# Substitutions in a nanobody against 2-C-methyl-D-erythritol 2,4-cyclodiphosphate synthase

The target is 2-C-methyl-D-erythritol 2,4-cyclodiphosphate synthase from *Parabacteroides distasonis*.

Target sequence: MKIRVGFGYDVHALVPDRELWLGGIKIEHTLGLLGHSDADVLIHAICDALLGAANMRDIGYHFPDTAGEYKNIDSKILLRDTMRLLREAGYELGNIDATVAAERPKLNPHIPLMKKTLAEVMNVDEEDISIKATTTEKLGFTGRQEGISAYATVLIQRMGS

Starting nanobody, numbered sequentially: EVQLVESGGGLVQAGGSLRLFCAASGFTFSDYYMAWLRQAPGKRREWVATIGPRGGTNYADSVKDRFTISRDNAKNTVSLQMNSLKPEDTAIYFCARIRQKSFFYSDGFYDYWGQGTQVTVSS

A model of the two together, with the target as the first chain:
Amino acid sequence: MKIRVGFGYDVHALVPDRELWLGGIKIEHTLGLLGHSDADVLIHAICDALLGAANMRDIGYHFPDTAGEYKNIDSKILLRDTMRLLREAGYELGNIDATVAAERPKLNPHIPLMKKTLAEVMNVDEEDISIKATTTEKLGFTGRQEGISAYATVLIQRMGS
Amino acid sequence: EVQLVESGGGLVQAGGSLRLFCAASGFTFSDYYMAWLRQAPGKRREWVATIGPRGGTNYADSVKDRFTISRDNAKNTVSLQMNSLKPEDTAIYFCARIRQKSFFYSDGFYDYWGQGTQVTVSS
């Protein structure tokens, strides 16, 4: 059985006047993440990890923002498309272990709904998705609430030929 | 060409006030998040305040309740009102545009900067 590992990292600026989307859900907060999409930093890190594990480059390679066609797109659509690309290449998810680094808001209460939402989008077992949250102890851009970052590690496996 | 030009810096006594201005051109100003940053001698740039297109604001803890960021979309300007100034506020102050990150690789939270304006707070 061939198992492959992938890693993804993403960061977005935290700004007023935007909704906060993390892990496929909207979280009530005074600041949100800024980007061309809904800027769901956790989904983006997971997509990059999945694509990396399959040696398929990154999210920017597959979803180029030419002429604005991905403006304000729901990142769950990108994750669904990423899983389609993997399955078409003969891969299935093993598991995901991801971490979100954020000072505020507190993310622990939201993690169960994130896992459920992502599992539904990916059509995988919720138990294969582990999501953790941490602060950086008020240090750095995270501690100053200038941005939120996410890290994802995935295993994928080739389905039988 | 995107340009950001700061003005209004100078020498002021501790406890005093200054108002900085940033004139923006070369882009649709009303669509963008803008920020002020500062750099003290021998230190790296630090974020001071952010203002969104609809006027939402966020401040670094060190300046909260003393500084006010504002914008005038009709004049394409960002302002920073600085009250109760302290010697540790001495720095070069920069106006910056916040990058609206795409899926492609990007380098930093800010894509354009002004030249900076010096603020010196005497004790």
């Amino acid at each position: 059985m061939k198992i492959r590992v992938g890693f993804g990292y993403d960061v977005h600026a935290l700004v007023p006047d935007r909704e906060l989307w993390l892990g496929g859900i909207k979280i009530e907060h005074t600041l949100g993440l800024l980007g061309h999409s809904d800027a769901d930093v956790l989904i983006h890190a997971i997509c990059d990890a999945l694509l990396g594990a399959a040696n398929m480059r990154d999210i920017g390679y597959h979803f180029p923002d030419t002429a604005g066609e991905y403006k304000n797109i729901d990142s769950k659509i990108l994750l669904r498309d990423t899983m389609r690309l993997l399955r078409e290449a003969g891969y299935e998810l093993g598991n995901i272990d991801a971490t979100v680094a954020a000072e505020r808001p507190k993310l622990n209460p939201h993690i169960p709904l994130m896992k459920k939402t992502l599992a539904e989008v990916m059509n995988v077992d919720e138990e294969d998705i582990s999501i953790k949250a941490t602060t950086t102890e008020k240090l750095g851009f995270t501690g100053r609430q200038e941005g939120i970052s996410a890290y994802a590690t995935v295993l994928i496996q080739r389905m039988g030929s | 060409e995107v340009q950001l030009v700061e003005s209004g810096g100078g020498l002021v006594q501790a406890g005093g006030s200054l108002r900085l201005f940033c004139a923006a051109s070369g882009f649709t100003f009303s669509d963008y998040y803008m920020a002020w940053l500062r750099q003290a001698p021998g230190k790296r740039r630090e974020w001071v305040a952010t203002i969104g297109p609809r006027g939402g604001t966020n401040y670094a803890d060190s300046v909260k309740d003393r500084f006010t960021i504002s914008r005038d979309n009709a004049k394409n300007t960002v302002s920073l009102q600085m009250n109760s100034l302290k010697p540790e506020d001495t720095a070069i102050y920069f106006c910056a545009r916040i990058r609206q990150k795409s899926f492609f690789y990007s380098d930093g939270f800010y894509d354009y900067w002004g030249q900076g304006t010096q603020v010196t707070v005497s004790s």

All structures and binding outcomes are computed predictions, untested by experiment.

## Gly56→Met

On first assessment, Gly56→Met seems neutral for predicted binding. In the binder's CDR2, a backbone hydrogen bond to target Asp17 gives way to methionine packing against target Pro16 and Asp17. Binder Arg54 trades its hydrogen bond to Asp17 for a salt bridge. These exchanges may cancel out, and the starting design remains the baseline.

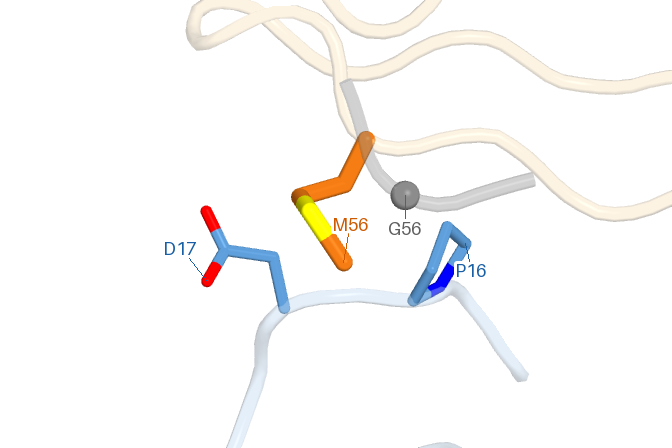
Gly56→Met beside target Pro16 and Asp17, with the old residue gray, the new orange and the target blue. Throughout, dashed lines are the polar contacts of just the one model drawn; the discussion ignores those that don't recur across predictions.

## Tyr33→Ile/Gln100→Asn

With Tyr33→Ile/Gln100→Asn, predicted binding comes out far weaker than for the baseline. Originally, CDR1 Tyr33 lies against target Val15, Pro16 and Leu34 and hydrogen-bonds to the Pro16 backbone, while CDR3 Gln100 meets target Gly35. The mutant cannot be placed reliably on the target, so its contacts offer no explanation. It is discarded.

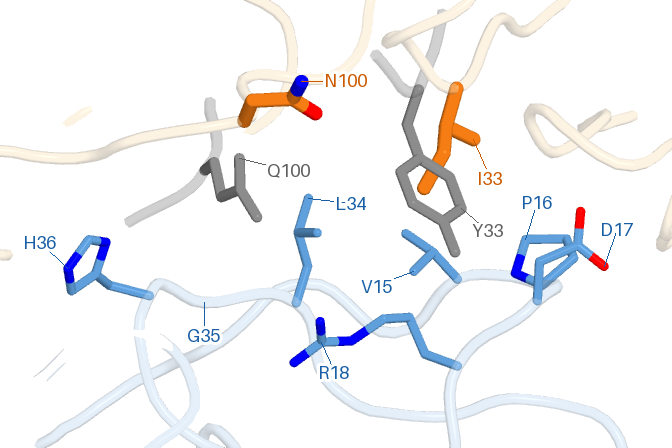
Tyr33→Ile/Gln100→Asn with target Val15, Pro16, Leu34 and Gly35.

## Gln100→Glu

Once Gln100→Glu is introduced, the binder is predicted to bind more tightly. Glutamate extends the packing from target Gly35 to Leu34 and His36, hydrogen-bonds to His36 through its backbone, and forms a salt bridge with target Lys71. Adding negative charge at nearly constant size plausibly suits this lysine's neighborhood. The mutant becomes the baseline.

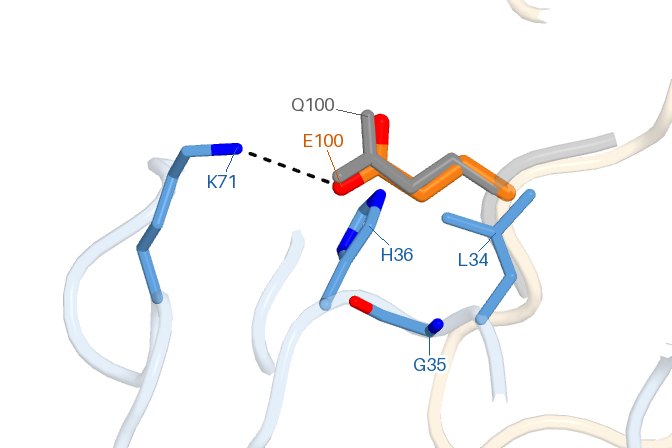
Gln100→Glu with target Leu34, Gly35, His36 and Lys71.

## Asn58→Ser/Asp107→Ser

If the binder takes on Asn58→Ser/Asp107→Ser, target engagement is expected to be preserved. Binder Asn58 rests against target Leu31, whereas the shorter serine only grazes Leu31 and Pro16. Binder position 107 makes no persistent contact in either form. Neither side chain appears essential, and the baseline stays.

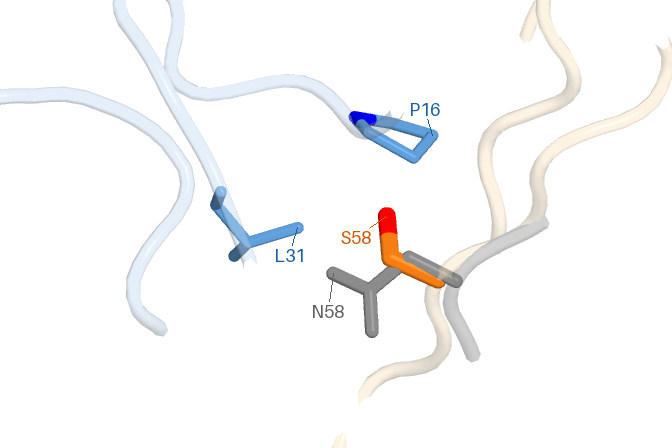
Asn58→Ser near target Pro16 and Leu31.

## Lys101→Leu/Phe104→Leu

The prediction is that Lys101→Leu/Phe104→Leu weakens binding. Binder Lys101 forms a salt bridge with target Asp10, lies against His12, and hydrogen-bonds to the Val11 and His36 backbones. Leu101 instead contacts target Asp65, while Leu104 keeps target Gly60 but loses Pro64. Binder Glu100 also loses its salt bridge. The missing polar network is a plausible cause, although neither substitution is isolated. Both are dropped.

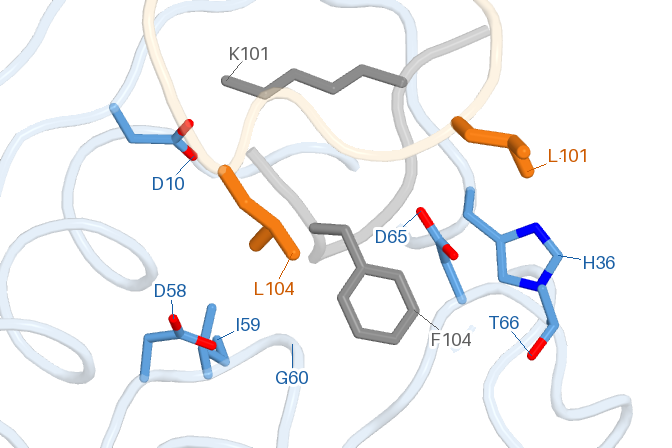
Lys101→Leu/Phe104→Leu with target Asp10, His36, Gly60 and Asp65.

## Phe104→Gly

At first reading, Phe104→Gly appears neutral for modelled binding. Removing the ring gives up packing against target Gly60 and Pro64, leaving faint contact with Ile59 and Gly60, while binder Ser102 gains a hydrogen bond to target Asp65. The ring seems dispensable, but the baseline is unchanged.

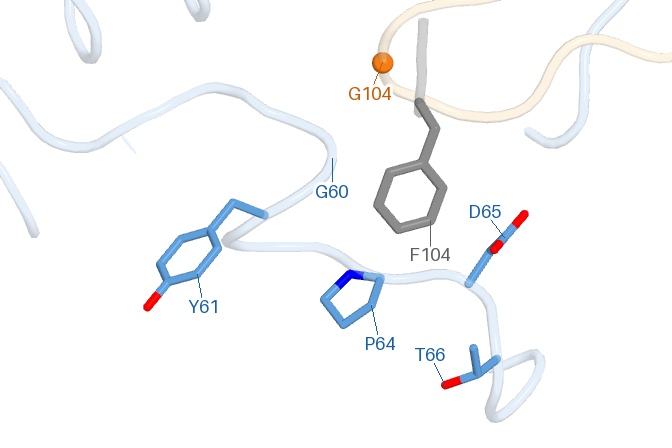
Phe104→Gly near target Gly60, Pro64 and Asp65.

## Tyr33→Ala/Phe104→Leu

With Tyr33→Ala/Phe104→Leu, computed binding comes out weaker than for the baseline. Of the tyrosine's target partners, Ala33 retains only Val15, while Leu104 contacts target Gly60, Pro64 and Asp65. Binder Thr50 and Pro53 gain packing against target Pro16 and Asp17, respectively. The reduced CDR1 contact may matter in this background, but the leucine could also contribute. Neither is kept.

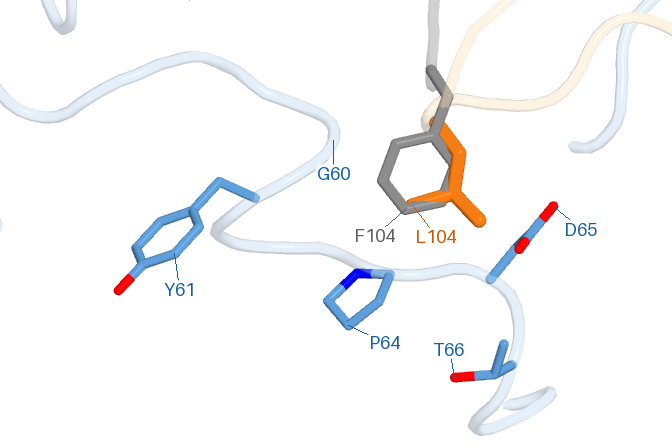
Phe104→Leu near target Gly60, Pro64 and Asp65.

## Asn58→Ser/Phe104→Gly

Once Asn58→Ser/Phe104→Gly is in place, the binder is modelled to bind more tightly. Both positions give up packing: Ser58 only skims target Pro16 and Leu31, and Gly104 target Ile59. Each substitution appeared earlier in a neutral mutant, and the contacts do not explain their joint benefit. The pair enters the baseline.

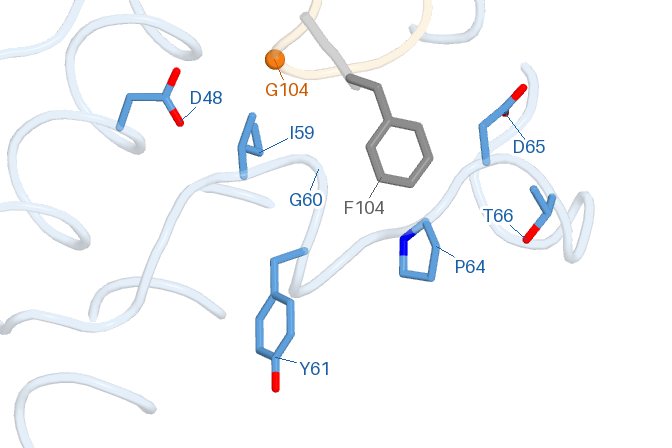
Phe104→Gly with target Ile59, Gly60 and Pro64.

## Glu100→Gln/Lys101→His

If the binder acquires Glu100→Gln/Lys101→His, its engagement is predicted to be impaired. Binder position 100 makes only marginal contact before and after. His101 retains target His12 and the His36 backbone bond but loses Asp10 and Val11. Shorter and mostly uncharged, histidine is probably a poor replacement for lysine here. The baseline stands.

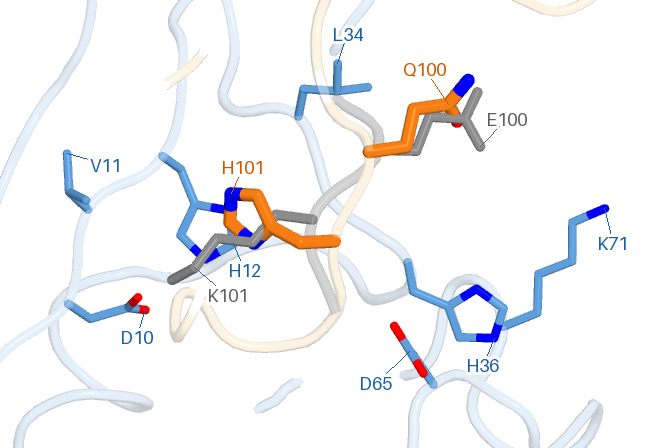
Glu100→Gln/Lys101→His with target Asp10, His12, His36 and Lys71.

## Tyr33→Ser/Lys101→Ala

The expectation is that Tyr33→Ser/Lys101→Ala weakens binding. Binder Ser33 scarcely reaches target Val15 and Pro16, and Ala101 keeps only the backbone bond to target His36. That bond needs no particular side chain, whereas the lost salt bridge to target Asp10 requires a positive charge. The mutant is not retained.

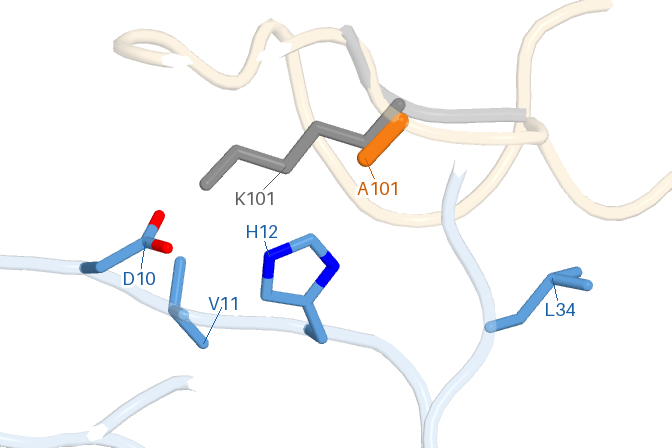
Lys101→Ala with target Asp10, Val11 and His12.

## Tyr33→Ser/Arg54→Lys

On first assessment, Tyr33→Ser/Arg54→Lys seems to help predicted binding slightly. The tyrosine contacts again fade, but CDR2 engages more closely: binder Thr50 meets target Pro16, binder Pro53 and Lys54 lie against target Asp17, and the Lys54 and Gly55 backbones hydrogen-bond to that aspartate. This may offset the missing ring, and the tolerance of Ser33 points toward Lys101→Ala as the preceding mutant's liability. Both substitutions join the baseline.

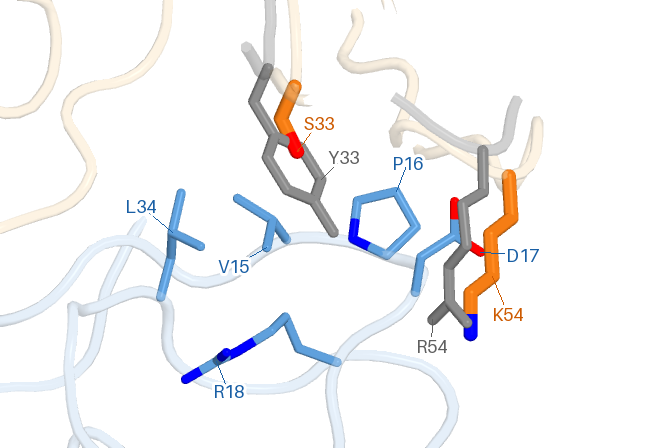
Tyr33→Ser/Arg54→Lys with target Val15, Pro16, Asp17 and Leu34.

## Ser102→Asn/Phe109→Trp

With Ser102→Asn/Phe109→Trp, modelled binding comes out far weaker than for the baseline. Asn102 keeps a hydrogen bond to target Asp65 and adds others to His12, His36 and Ser37, but binder Lys101 loses its hold on His12 and His36. Trp109 retains the phenylalanine's target partners Val11, Ala13, His12, Phe141 and Gly147, yet loses Glu146. The larger residues may together displace CDR3, and both are discarded.

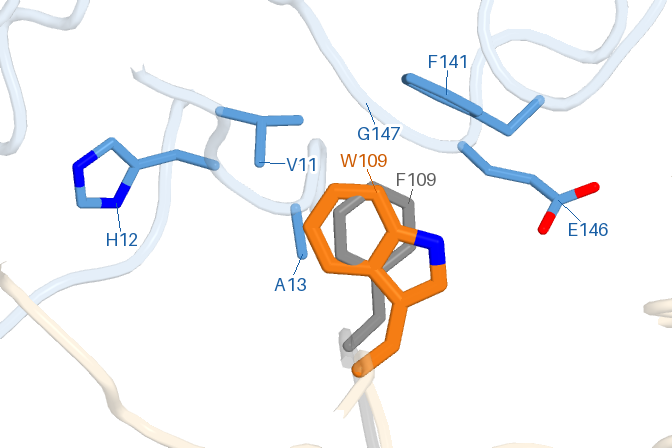
Phe109→Trp with target Val11, Ala13, Phe141 and Glu146.

## Glu100→Gln/Lys101→His with Ser33 and Lys54

Once Glu100→Gln/Lys101→His is applied to the current baseline, the binder is predicted to bind far more loosely. His101 now loses the entire lysine network and merely brushes target His36 and Asp65. Gln100 takes over the backbone bond to His36, and binder Phe103 loses target Tyr70. This again suggests a need for lysine, and the baseline is kept.

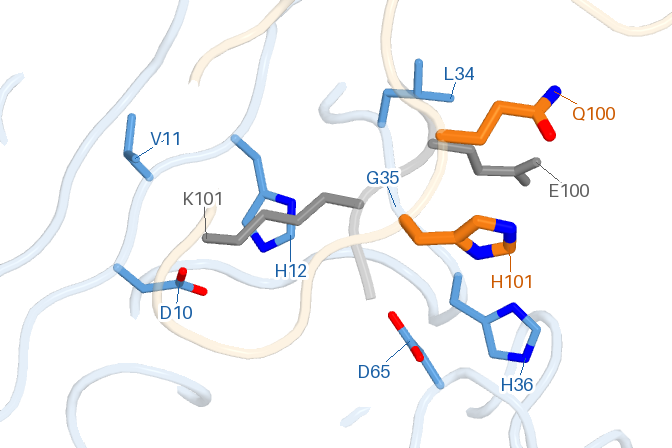
Glu100→Gln/Lys101→His with target Asp10, Leu34, His36 and Asp65.

## Arg99→Trp/Lys101→Asn

If the binder takes on Arg99→Trp/Lys101→Asn, its engagement is expected to be impaired. Binder position 99 hardly contacts target Leu34 in either form, and Asn101 makes only a backbone hydrogen bond to target His12. Binder Ser102 gains hydrogen bonds, but Phe103 loses target Ser37, His44 and Phe63, suggesting a disturbance that spreads along the loop. The mutant is dropped.

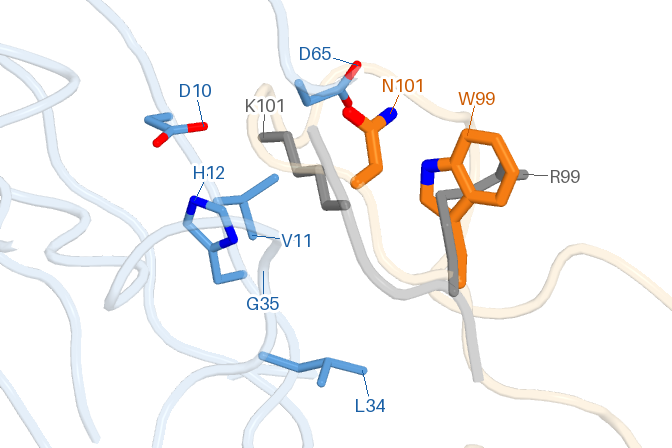
Arg99→Trp/Lys101→Asn with target Asp10, His12 and Leu34.

## Phe103→Met/Phe109→Leu

The prediction is that Phe103→Met/Phe109→Leu greatly weakens binding. Met103 retains target Ile59, Phe63, Tyr70 and Leu78 but loses Ser37 and His44, while Leu109 contacts only target Ala13. Hydrophobicity alone appears insufficient, with a broad aromatic ring probably needed at one or both sites. The baseline keeps its phenylalanines.

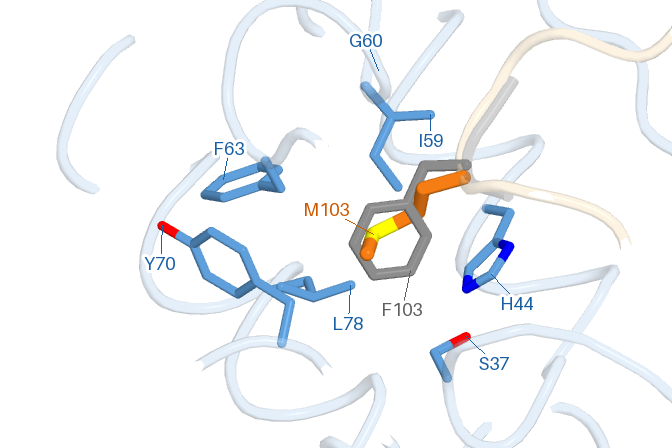
Phe103→Met among target Ser37, His44, Ile59, Phe63, Tyr70 and Leu78.

## Ile98→Arg/Lys101→Ile

At first reading, Ile98→Arg/Lys101→Ile seems to hurt computed binding severely. Arg98 still lies against target Val15 and Leu34 but brings charge to a nonpolar patch. Ile101 keeps target His12 and His36 while losing the bonds to Asp10 and Val11. Either mismatch could contribute, and neither substitution is carried forward.

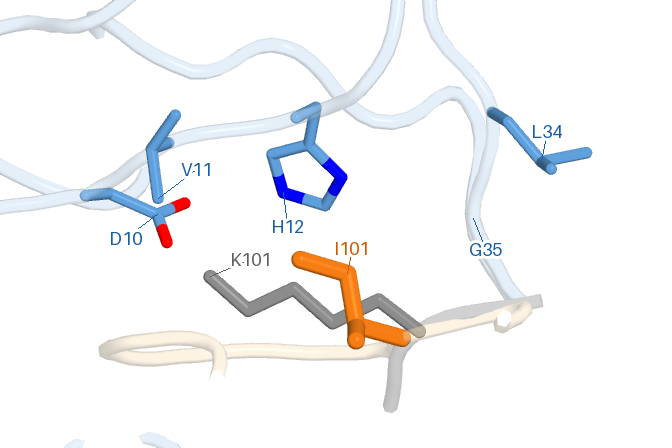
Lys101→Ile with target Asp10, Val11 and His12.

## Ile98→Phe/Ser102→Asn

With Ile98→Phe/Ser102→Asn, predicted binding comes out about equal to the baseline. Phe98 adds target Ala13 to its packing, and Asn102 hydrogen-bonds to target His12, His36, Ser37 and Asp65. Binder Lys101 meanwhile loses target Asp10, Val11 and His12, so new contacts can apparently compensate for its salt bridge. Asn102 is thus not always harmful, which casts suspicion on its earlier partner, Trp109. The baseline is unchanged.

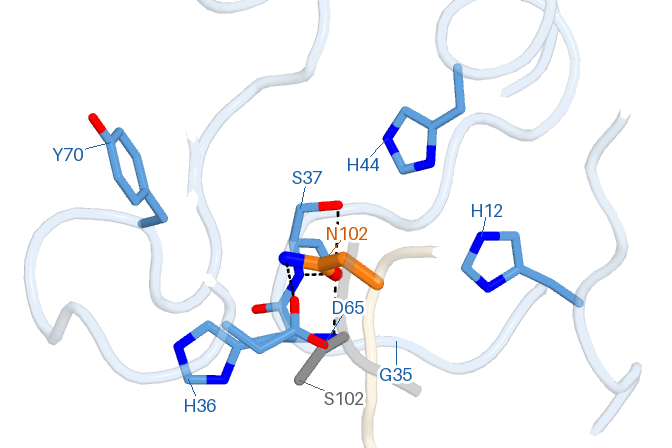
Ser102→Asn with target His12, His36, Ser37 and Asp65.

## Ser33→Met/Lys101→Ile

Once Ser33→Met/Lys101→Ile is introduced, the binder is modelled to bind far more loosely. Met33 reaches target Val15, Arg18 and Leu34, while binder Ile98 loses Val15. Ile101 keeps the backbone bond to target His36 but shifts from Asp10, Val11 and His12 toward Leu34 and Gly35. The added packing apparently cannot replace the lysine's polar bonds, and the mutant is discarded.

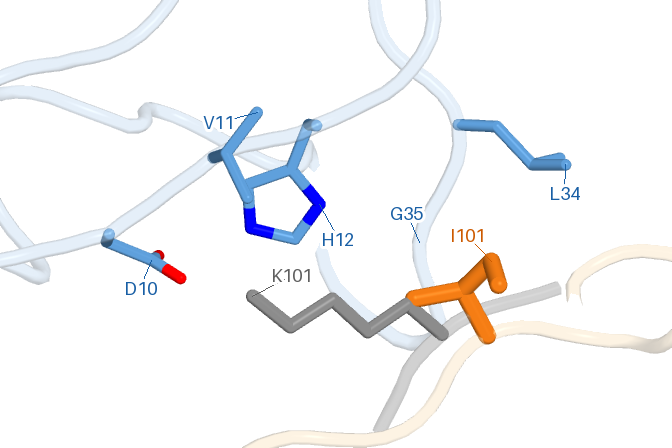
Lys101→Ile with target Asp10, His12, Leu34 and Gly35.

## Tyr33→Ser/Arg54→Lys/Asn58→Ser/Gln100→Glu/Phe104→Gly

The best design overall carries these substitutions. Its interface is modelled with confidence, and its predicted binding is far better than that of the starting nanobody.

Final sequence: EVQLVESGGGLVQAGGSLRLFCAASGFTFSDYSMAWLRQAPGKRREWVATIGPKGGTSYADSVKDRFTISRDNAKNTVSLQMNSLKPEDTAIYFCARIREKSFGYSDGFYDYWGQGTQVTVSS

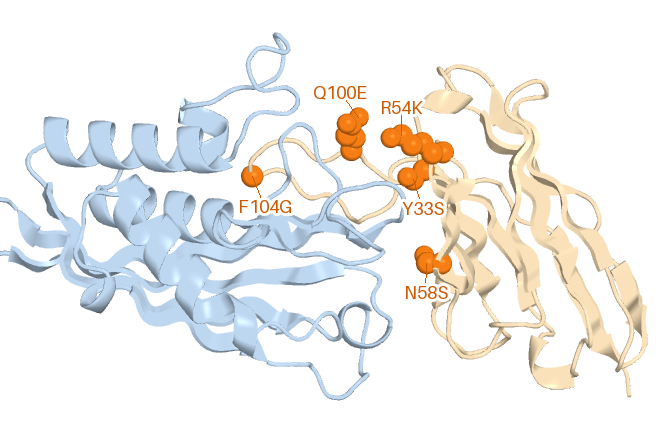
The final complex, with the target pale blue, the binder pale orange and side chains that differ from the start as orange spheres.

The predictions favor an interface carried by CDR3. Binder position 101 prefers lysine, whose length and charge reach target Asp10 and the Val11 backbone. Phenylalanine suits position 103, among target His44, Ile59, Phe63, Tyr70 and Leu78, and position 109, against target Val11, Ala13 and Phe141. A hydrophobic residue at 98 covers target Val15 and Leu34, and a small polar one at 102 bonds to target Asp65. Glutamate is favored at 100, although its salt bridge does not persist in the final model.

Around this core, binder Trp47 meets target Glu146, Thr50 meets target Pro16, and the CDR2 backbone at 54–56 hydrogen-bonds to target Asp17. Binder positions 33, 58 and 104 can be small in suitable combinations.

The predictions chiefly disfavor replacing Lys101: every such mutant fares worse, although each carries a second substitution. Exchanging both phenylalanines for nonaromatic residues is also disfavored, as, less certainly, are tryptophan at 109 and arginine at 98.